Mutations in a nanobody modelled against a LysR family regulator

The starting design is a 114-residue nanobody (VHH) that sits on a mostly helical patch of a LysR family transcriptional regulator from Corynebacterium glutamicum. Structures and binding effects described here are all predicted by computation, not measured.

Target sequence: MSIDLRNIELLVAAVDCRSITEGAQAVGLSLSAASSRITALEKKHGVSLLQRLRSGVVPTEAGEVVLIQSRRLLEQADLLTSAFQQHQKRTSNW

Starting nanobody: QVQLVESGGGLVQVGGSLRLSCVVSGSINPGGTMGWYRQAPGKRREMVADIIYSGSANYAGSVKGRFTISRDNAKKTSYLQMNNVKPEDTGVYYCRLIFLRDYWGQGTQVTVSS

Modelled complex:
Amino acid sequence: MSIDLRNIELLVAAVDCRSITEGAQAVGLSLSAASSRITALEKKHGVSLLQRLRSGVVPTEAGEVVLIQSRRLLEQADLLTSAFQQHQKRTSNW
Amino acid sequence: QVQLVESGGGLVQVGGSLRLSCVVSGSINPGGTMGWYRQAPGKRREMVADIIYSGSANYAGSVKGRFTISRDNAKKTSYLQMNNVKPEDTGVYYCRLIFLRDYWGQGTQVTVSS
Repeated sequence: MSIDLRNIELLVAAVDCRSITEGAQAVGLSLSAASSRITALEKKHGVSLLQRLRSGVVPTEAGEVVLIQSRRLLEQADLLTSAFQQHQKRTSNW
Repeated sequence: QVQLVESGGGLVQVGGSLRLSCVVSGSINPGGTMGWYRQAPGKRREMVADIIYSGSANYAGSVKGRFTISRDNAKKTSYLQMNNVKPEDTGVYYCRLIFLRDYWGQGTQVTVSS
């Protein structure tokens, strides 16, 4: 099972904005690309993650559990990036 | 490096007004929910107000009608307008951003004097 961090960021952004449209914009995707990625994520794992309400987009029960782990994953990715930066010289060839 | 920096705290007389600001620094364009929380000495941190990306705001019952939250996305800033302040509004006010991660500011003191 593979996890794509870009799809995880999109999922979290959509929930945080309560809107797939605004979440897509926040991560630099078109609405159609964001909708396709969320649908594909749900299909790949066989779970419904988001539901539409009159007040906006919210996570399902499964989506809430996934969201908690998704935020932890993003935090760990940030720590990894920091580790690379801490061990780089002030000028790097690559 | 994302930081939330509160400003505008200080002394205010009962019945007066104060405006708090929270600026999100760094290369992030903040979406999501921005909020204000407060903590009085000996009490737990409590929600005061929040505002989701679409502009819908929620308030604690104790501040409804007196406080107004707003956001300016171009300036990456949220504001808490505090009107008709009461002694029970005294405490440290924290800015919060829920966007991809959960970010907190360092807090700014508000003291309501009689």

Residues are numbered sequentially along each chain, not by an antibody scheme. The nanobody's CDR3 loop makes most of the initial contacts. Its Phe99 rests on target Ala13 and Ala26, while Leu100 lies against target Glu9, Val12 and Ala13 and forms a backbone hydrogen bond to Asp16. Its Arg101 leans on target Leu74, hydrogen-bonds to that residue's backbone and forms a salt bridge with Asp78. In CDR2, Ile52 meets target Arg18, and Tyr53 covers target Cys17 and Glu22.

Each trial mutates the baseline, the best design so far, and is compared with it.

Trial 1, Leu100→Thr in CDR3, ranks lower than the starting design. The leucine covers target Glu9, Val12 and Ala13, whereas the threonine variant cannot be placed reliably on the target. A shorter, more polar side chain probably fills this partly nonpolar surface less well, and Leu100 stays.

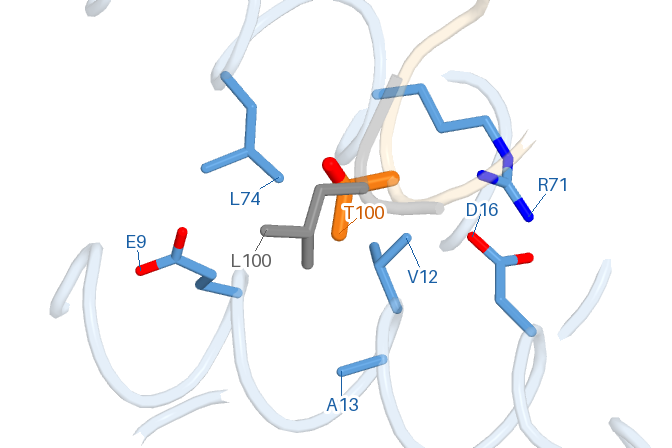
Leu100→Thr near target Glu9, Val12, Ala13 and Asp16, with the old side chain in gray, the new one in orange and target residues in blue. Dashes in these pictures mark polar contacts in a single prediction; the text goes by what most predictions agree on, which may be fewer bonds.

Trial 2, Ile98→Leu in CDR3, is predicted to bind worse and is not kept. The isoleucine only grazes target Asp16 and Arg71, yet with leucine the model finds no dependable binding position. Such light contacts do not explain the loss.

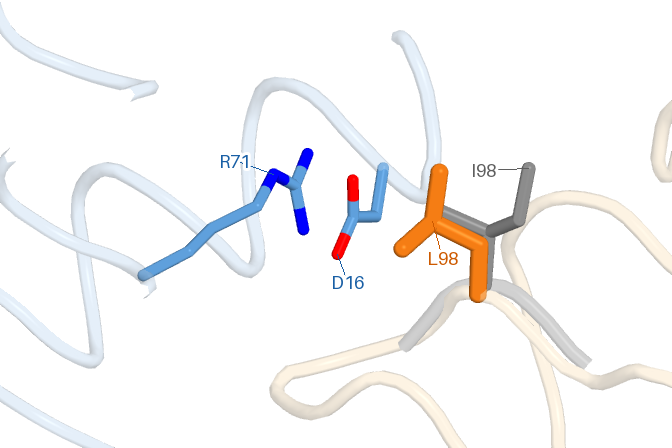
Ile98→Leu beside target Asp16 and Arg71.

Trial 3, Asn29→Ser/Gly31→Phe/Ile98→Leu, is superior by the score and becomes the baseline. Position 29 in CDR1 has no lasting target contact before or after. In the same loop, Gly31 only brushes target Cys17, but Phe31 lays its ring against Gln25 and Ala26. Leu98 now sits against target Asp16.

Unchanged nanobody residues also gain contacts: Thr33 hydrogen-bonds to the backbone of target Asp16, including a backbone-to-backbone bond, and Asp50 forms a salt bridge with target Arg18. The added ring may help seat the loops, but no mutation can be credited individually. Since Ile98→Leu alone ranks lower, its effect appears to depend on the accompanying changes.

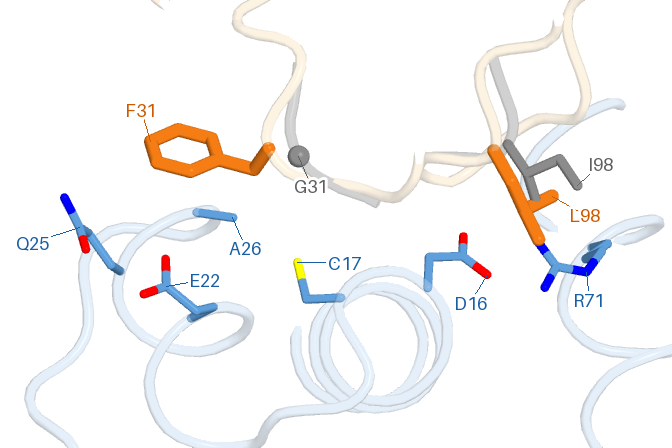
Gly31→Phe and Ile98→Leu with target Asp16, Cys17, Gln25, Ala26 and Arg71.

Trial 4, Thr33→Val/Asp50→Glu/Leu100→Tyr, is far inferior by the score and is discarded. The variant has no well-defined placement. Valine removes the hydroxyl of a residue that hydrogen-bonds to target Asp16, glutamate lengthens the CDR2 partner of target Arg18, and tyrosine puts a bulky ring over target Val12 and Ala13. Any of these could be responsible.

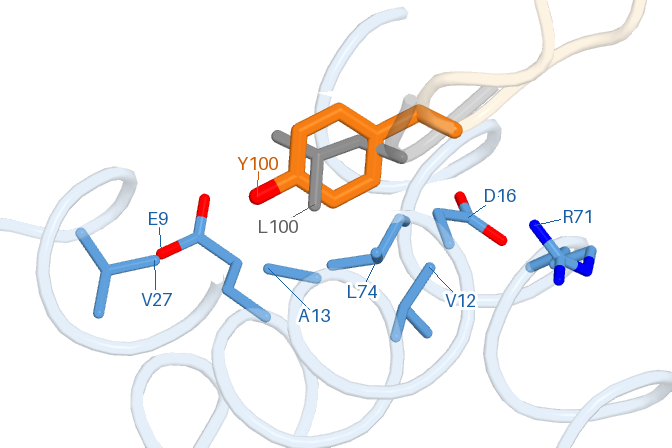
Leu100→Tyr near target Glu9, Val12, Ala13 and Asp16.

Trial 5, Arg101→Lys in CDR3, is predicted to destabilize the complex greatly, so the arginine stays. Arg101 reaches both the backbone of target Leu74 and the carboxylate of Asp78, while the lysine variant's position is uncertain. Lysine keeps the charge, which suggests that the reach and multiple hydrogen-bond donors of the guanidinium group also matter.

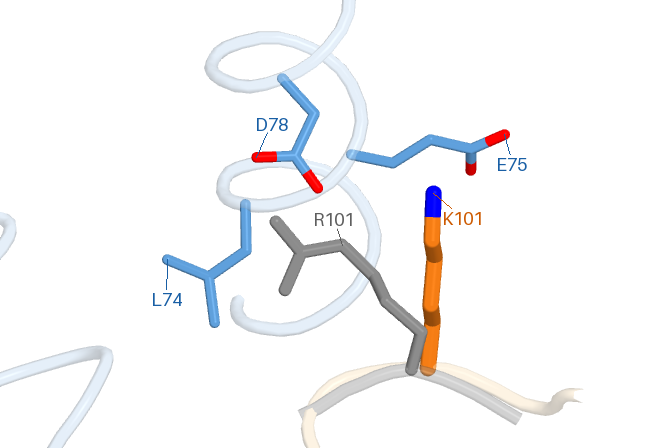
Arg101→Lys with target Leu74, Glu75 and Asp78.

In trial 6, Leu98→Tyr ranks far lower and is dropped. Leucine fits against target Asp16, but no convincing arrangement emerges with tyrosine. The larger, rigid ring may not suit the space at this position.

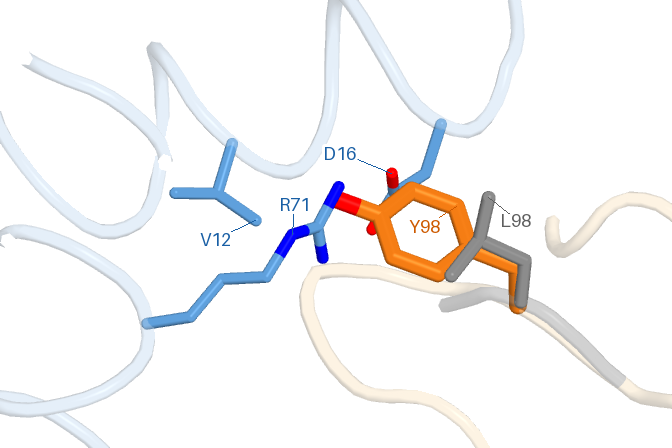
Leu98→Tyr, laid onto the earlier design's pose, near target Val12, Asp16 and Arg71.

Trial 7, Phe31→Tyr/Asp50→Glu/Leu100→Val, is predicted to bind much worse and is set aside. It adds a hydroxyl to the ring on target Gln25 and Ala26, lengthens the acid paired with Arg18, and shortens the side chain over Glu9, Val12 and Ala13. Each change is chemically conservative, but together they leave the complex poorly defined, and this trial cannot separate their effects.

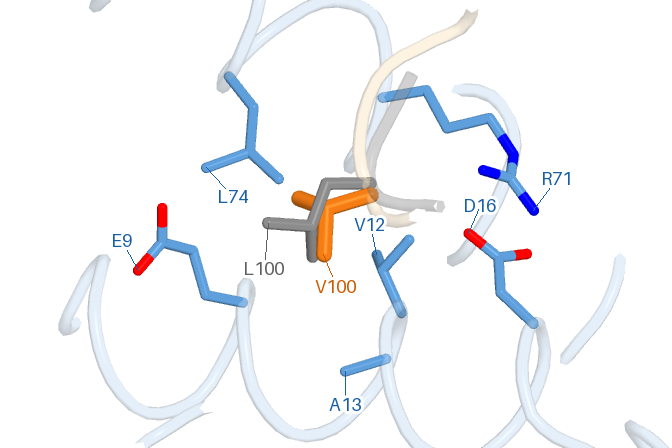
Leu100→Val near target Glu9, Val12, Ala13 and Asp16.

In trial 8, Ile52→Val in CDR2 is predicted to stabilize the complex and is carried forward. Both side chains lie against Arg18, in a loop of the target, so the contacts do not account for the gain. Valine keeps the branched, nonpolar shape with one carbon fewer and may simply fit more easily.

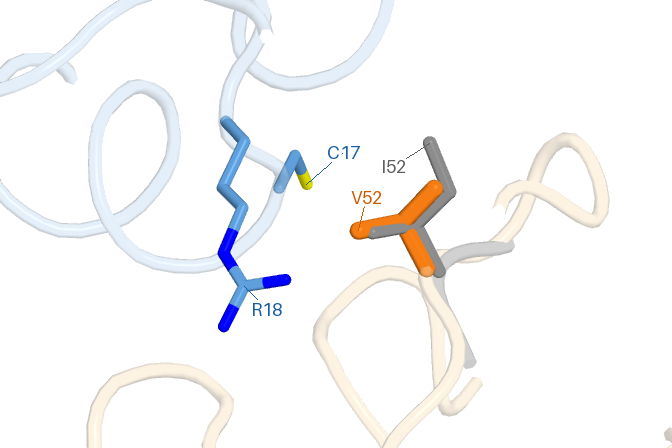
Ile52→Val beside target Cys17 and Arg18.

Trial 9, Gly32→Leu in CDR1, ranks far below the new baseline and is not adopted. Glycine passes close to target Asp16 and Cys17 with little contact, and the leucine variant does not settle on the target. There may be little room for a side chain here, right beside the nanobody's hydrogen-bonding Thr33.

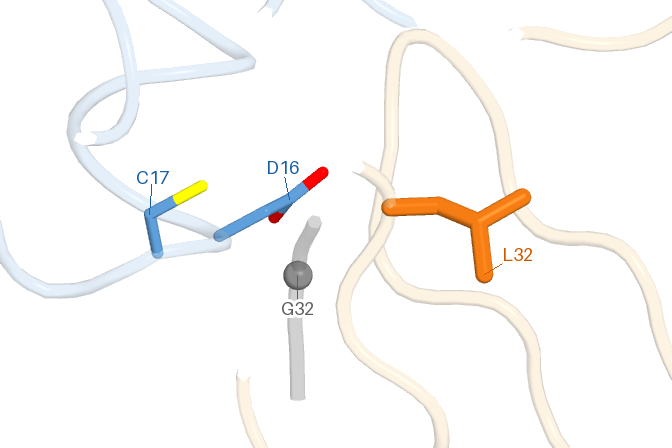
Gly32→Leu next to target Asp16 and Cys17.

Trial 10, Asp50→Tyr/Leu98→Asp/Leu100→Tyr, is predicted to destabilize the complex severely and is discarded. The mutations remove the charge that pairs with target Arg18, place an acid next to target Asp16, and enlarge the residue over Val12 and Ala13. No reliable binding position remains, and the loss cannot be assigned to one change.

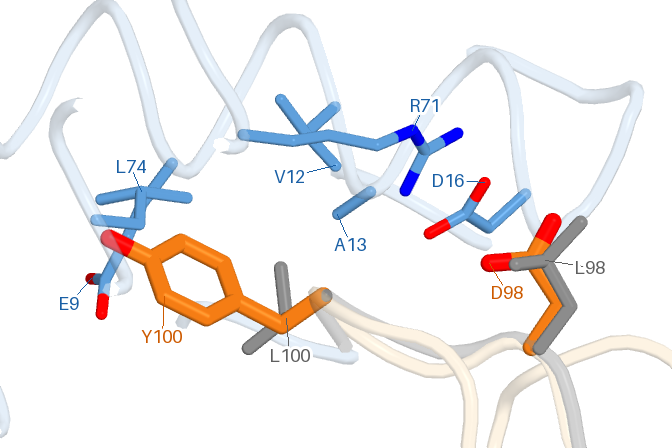
Leu98→Asp and Leu100→Tyr, laid onto the earlier design's pose, near target Val12, Ala13, Asp16 and Arg71.

With Ser54→Asp in CDR2, trial 11 is far inferior by the score, and the serine stays. It makes only glancing contact with target Glu22, and the aspartate variant's placement is unresolved. Repulsion between the acids could contribute, but the contacts do not establish a cause, and the loop itself may be sensitive to replacing this serine.

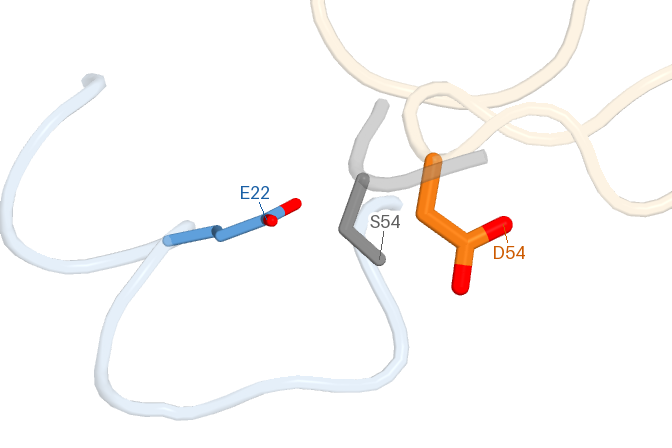
Ser54→Asp near target Glu22.

Trial 12, Phe31→Asp/Gly32→Lys/Ser54→Thr, is predicted to bind far worse and is not retained. It removes the ring from target Gln25 and Ala26, adds a long side chain near Asp16 and Cys17, and adds a methyl group near Glu22. The model cannot position the variant with any certainty. The loss at position 32 in trial 9 makes the lysine a suspect, though it is not isolated here.

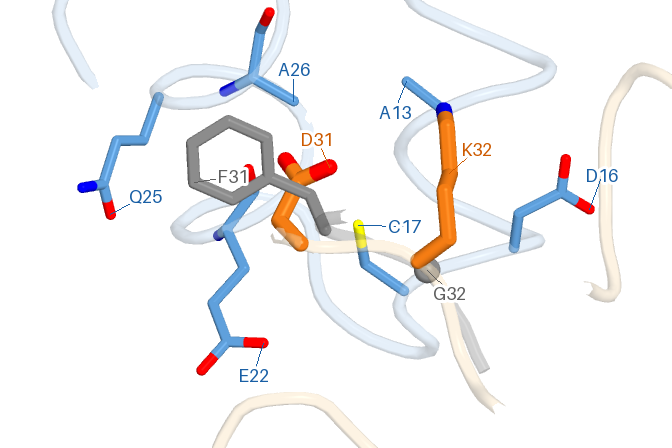
Phe31→Asp and Gly32→Lys, laid onto the earlier design's pose, near target Asp16, Cys17, Gln25 and Ala26.

Trial 13, Tyr53→Gly in CDR2, ranks higher and becomes the baseline. The tyrosine rests against target Glu22, whereas glycine hardly reaches it, so the gain comes with less contact. Removing the ring may relieve crowding or let the loop bend more freely, though the contacts demonstrate neither.

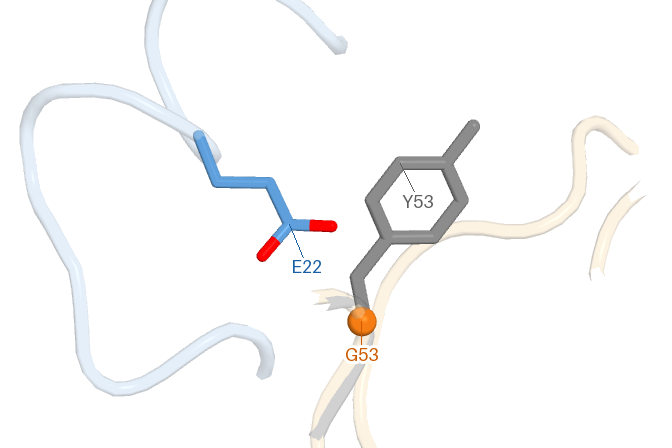
Tyr53→Gly beside target Glu22.

In trial 14, Ser54→Pro is predicted to destabilize the complex greatly and is dropped. The serine's slight contact with target Glu22 gives way to an ill-defined complex. Proline is uncharged and restricts the backbone, so repulsion cannot explain both this result and that of aspartate. A disturbed CDR2 conformation could fit both.

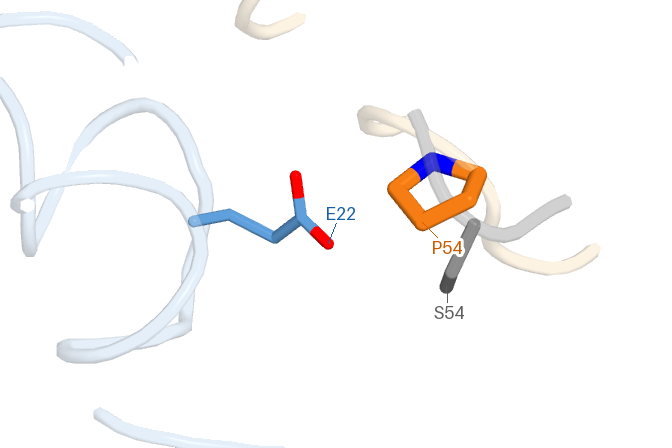
Ser54→Pro near target Glu22.

Trial 15, Leu98→Gly, ranks far lower, and the leucine is retained. Glycine removes the side chain that meets target Asp16 and may loosen CDR3, and the variant lacks a trustworthy placement. With tyrosine also far inferior, this position appears to favor a side chain of intermediate size.

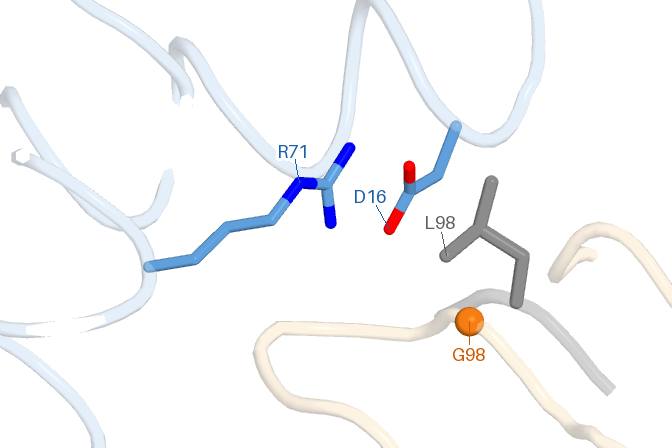
Leu98→Gly near target Asp16 and Arg71.

Trial 16, Phe31→Tyr, ranks about level with the baseline, which keeps its phenylalanine. Tyrosine preserves the contacts with target Gln25 and Ala26 and also reaches Glu22, without a clear benefit. The shared ring seems to be what counts. This tolerance suggests that the loss in trial 7 stems from position 50 or 100, although the baseline has since changed.

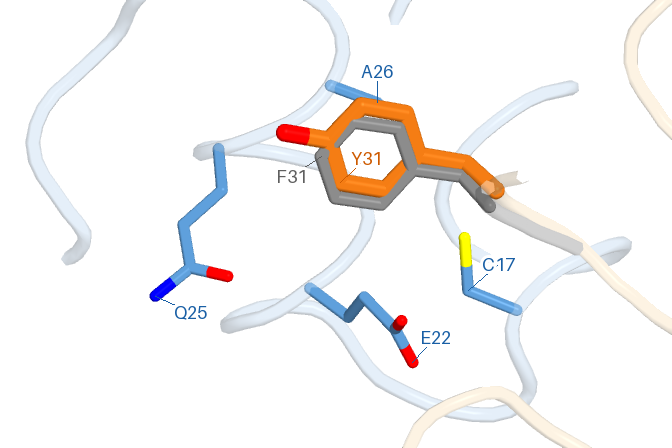
Phe31→Tyr with target Cys17, Glu22, Gln25 and Ala26.

The best design overall is that of trial 13, which carries Asn29→Ser/Gly31→Phe/Ile52→Val/Tyr53→Gly/Ile98→Leu. It is predicted to bind far better than the starting design, with moderate confidence in the modelled interface.

Final nanobody: QVQLVESGGGLVQVGGSLRLSCVVSGSISPFGTMGWYRQAPGKRREMVADIVGSGSANYAGSVKGRFTISRDNAKKTSYLQMNNVKPEDTGVYYCRLLFLRDYWGQGTQVTVSS

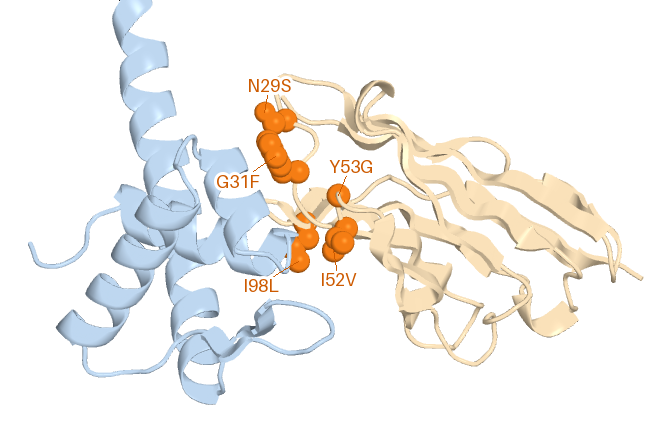
The whole final complex, with the target in pale blue, the nanobody in pale orange and side chains that differ from the start as orange spheres.

Against this target, the predictions favor nonpolar side chains on the helical surface, flanked by specific polar contacts. In the nanobody, that means Leu100 over target Glu9, Val12 and Ala13, Phe99 on Ala13 and Ala26, and phenylalanine or tyrosine at position 31 on Gln25 and Ala26. Leu98 suits the space beside target Asp16, but is favored only in company with the CDR1 mutations. The polar anchors are Arg101, which engages target Leu74, Glu75 and Asp78; Thr33, bonded to the backbone of target Asp16; and Asp50, paired with target Arg18. Support for Phe99, Thr33 and Asp50 is less direct, since the first is never mutated and the others change only in combinations.

Elsewhere the predictions favor small residues: Gly32, Val52, Gly53 and Ser54. They disfavor a bulky side chain at position 32, aspartate or proline at 54, tyrosine or glycine at 98, threonine at 100 and lysine at 101.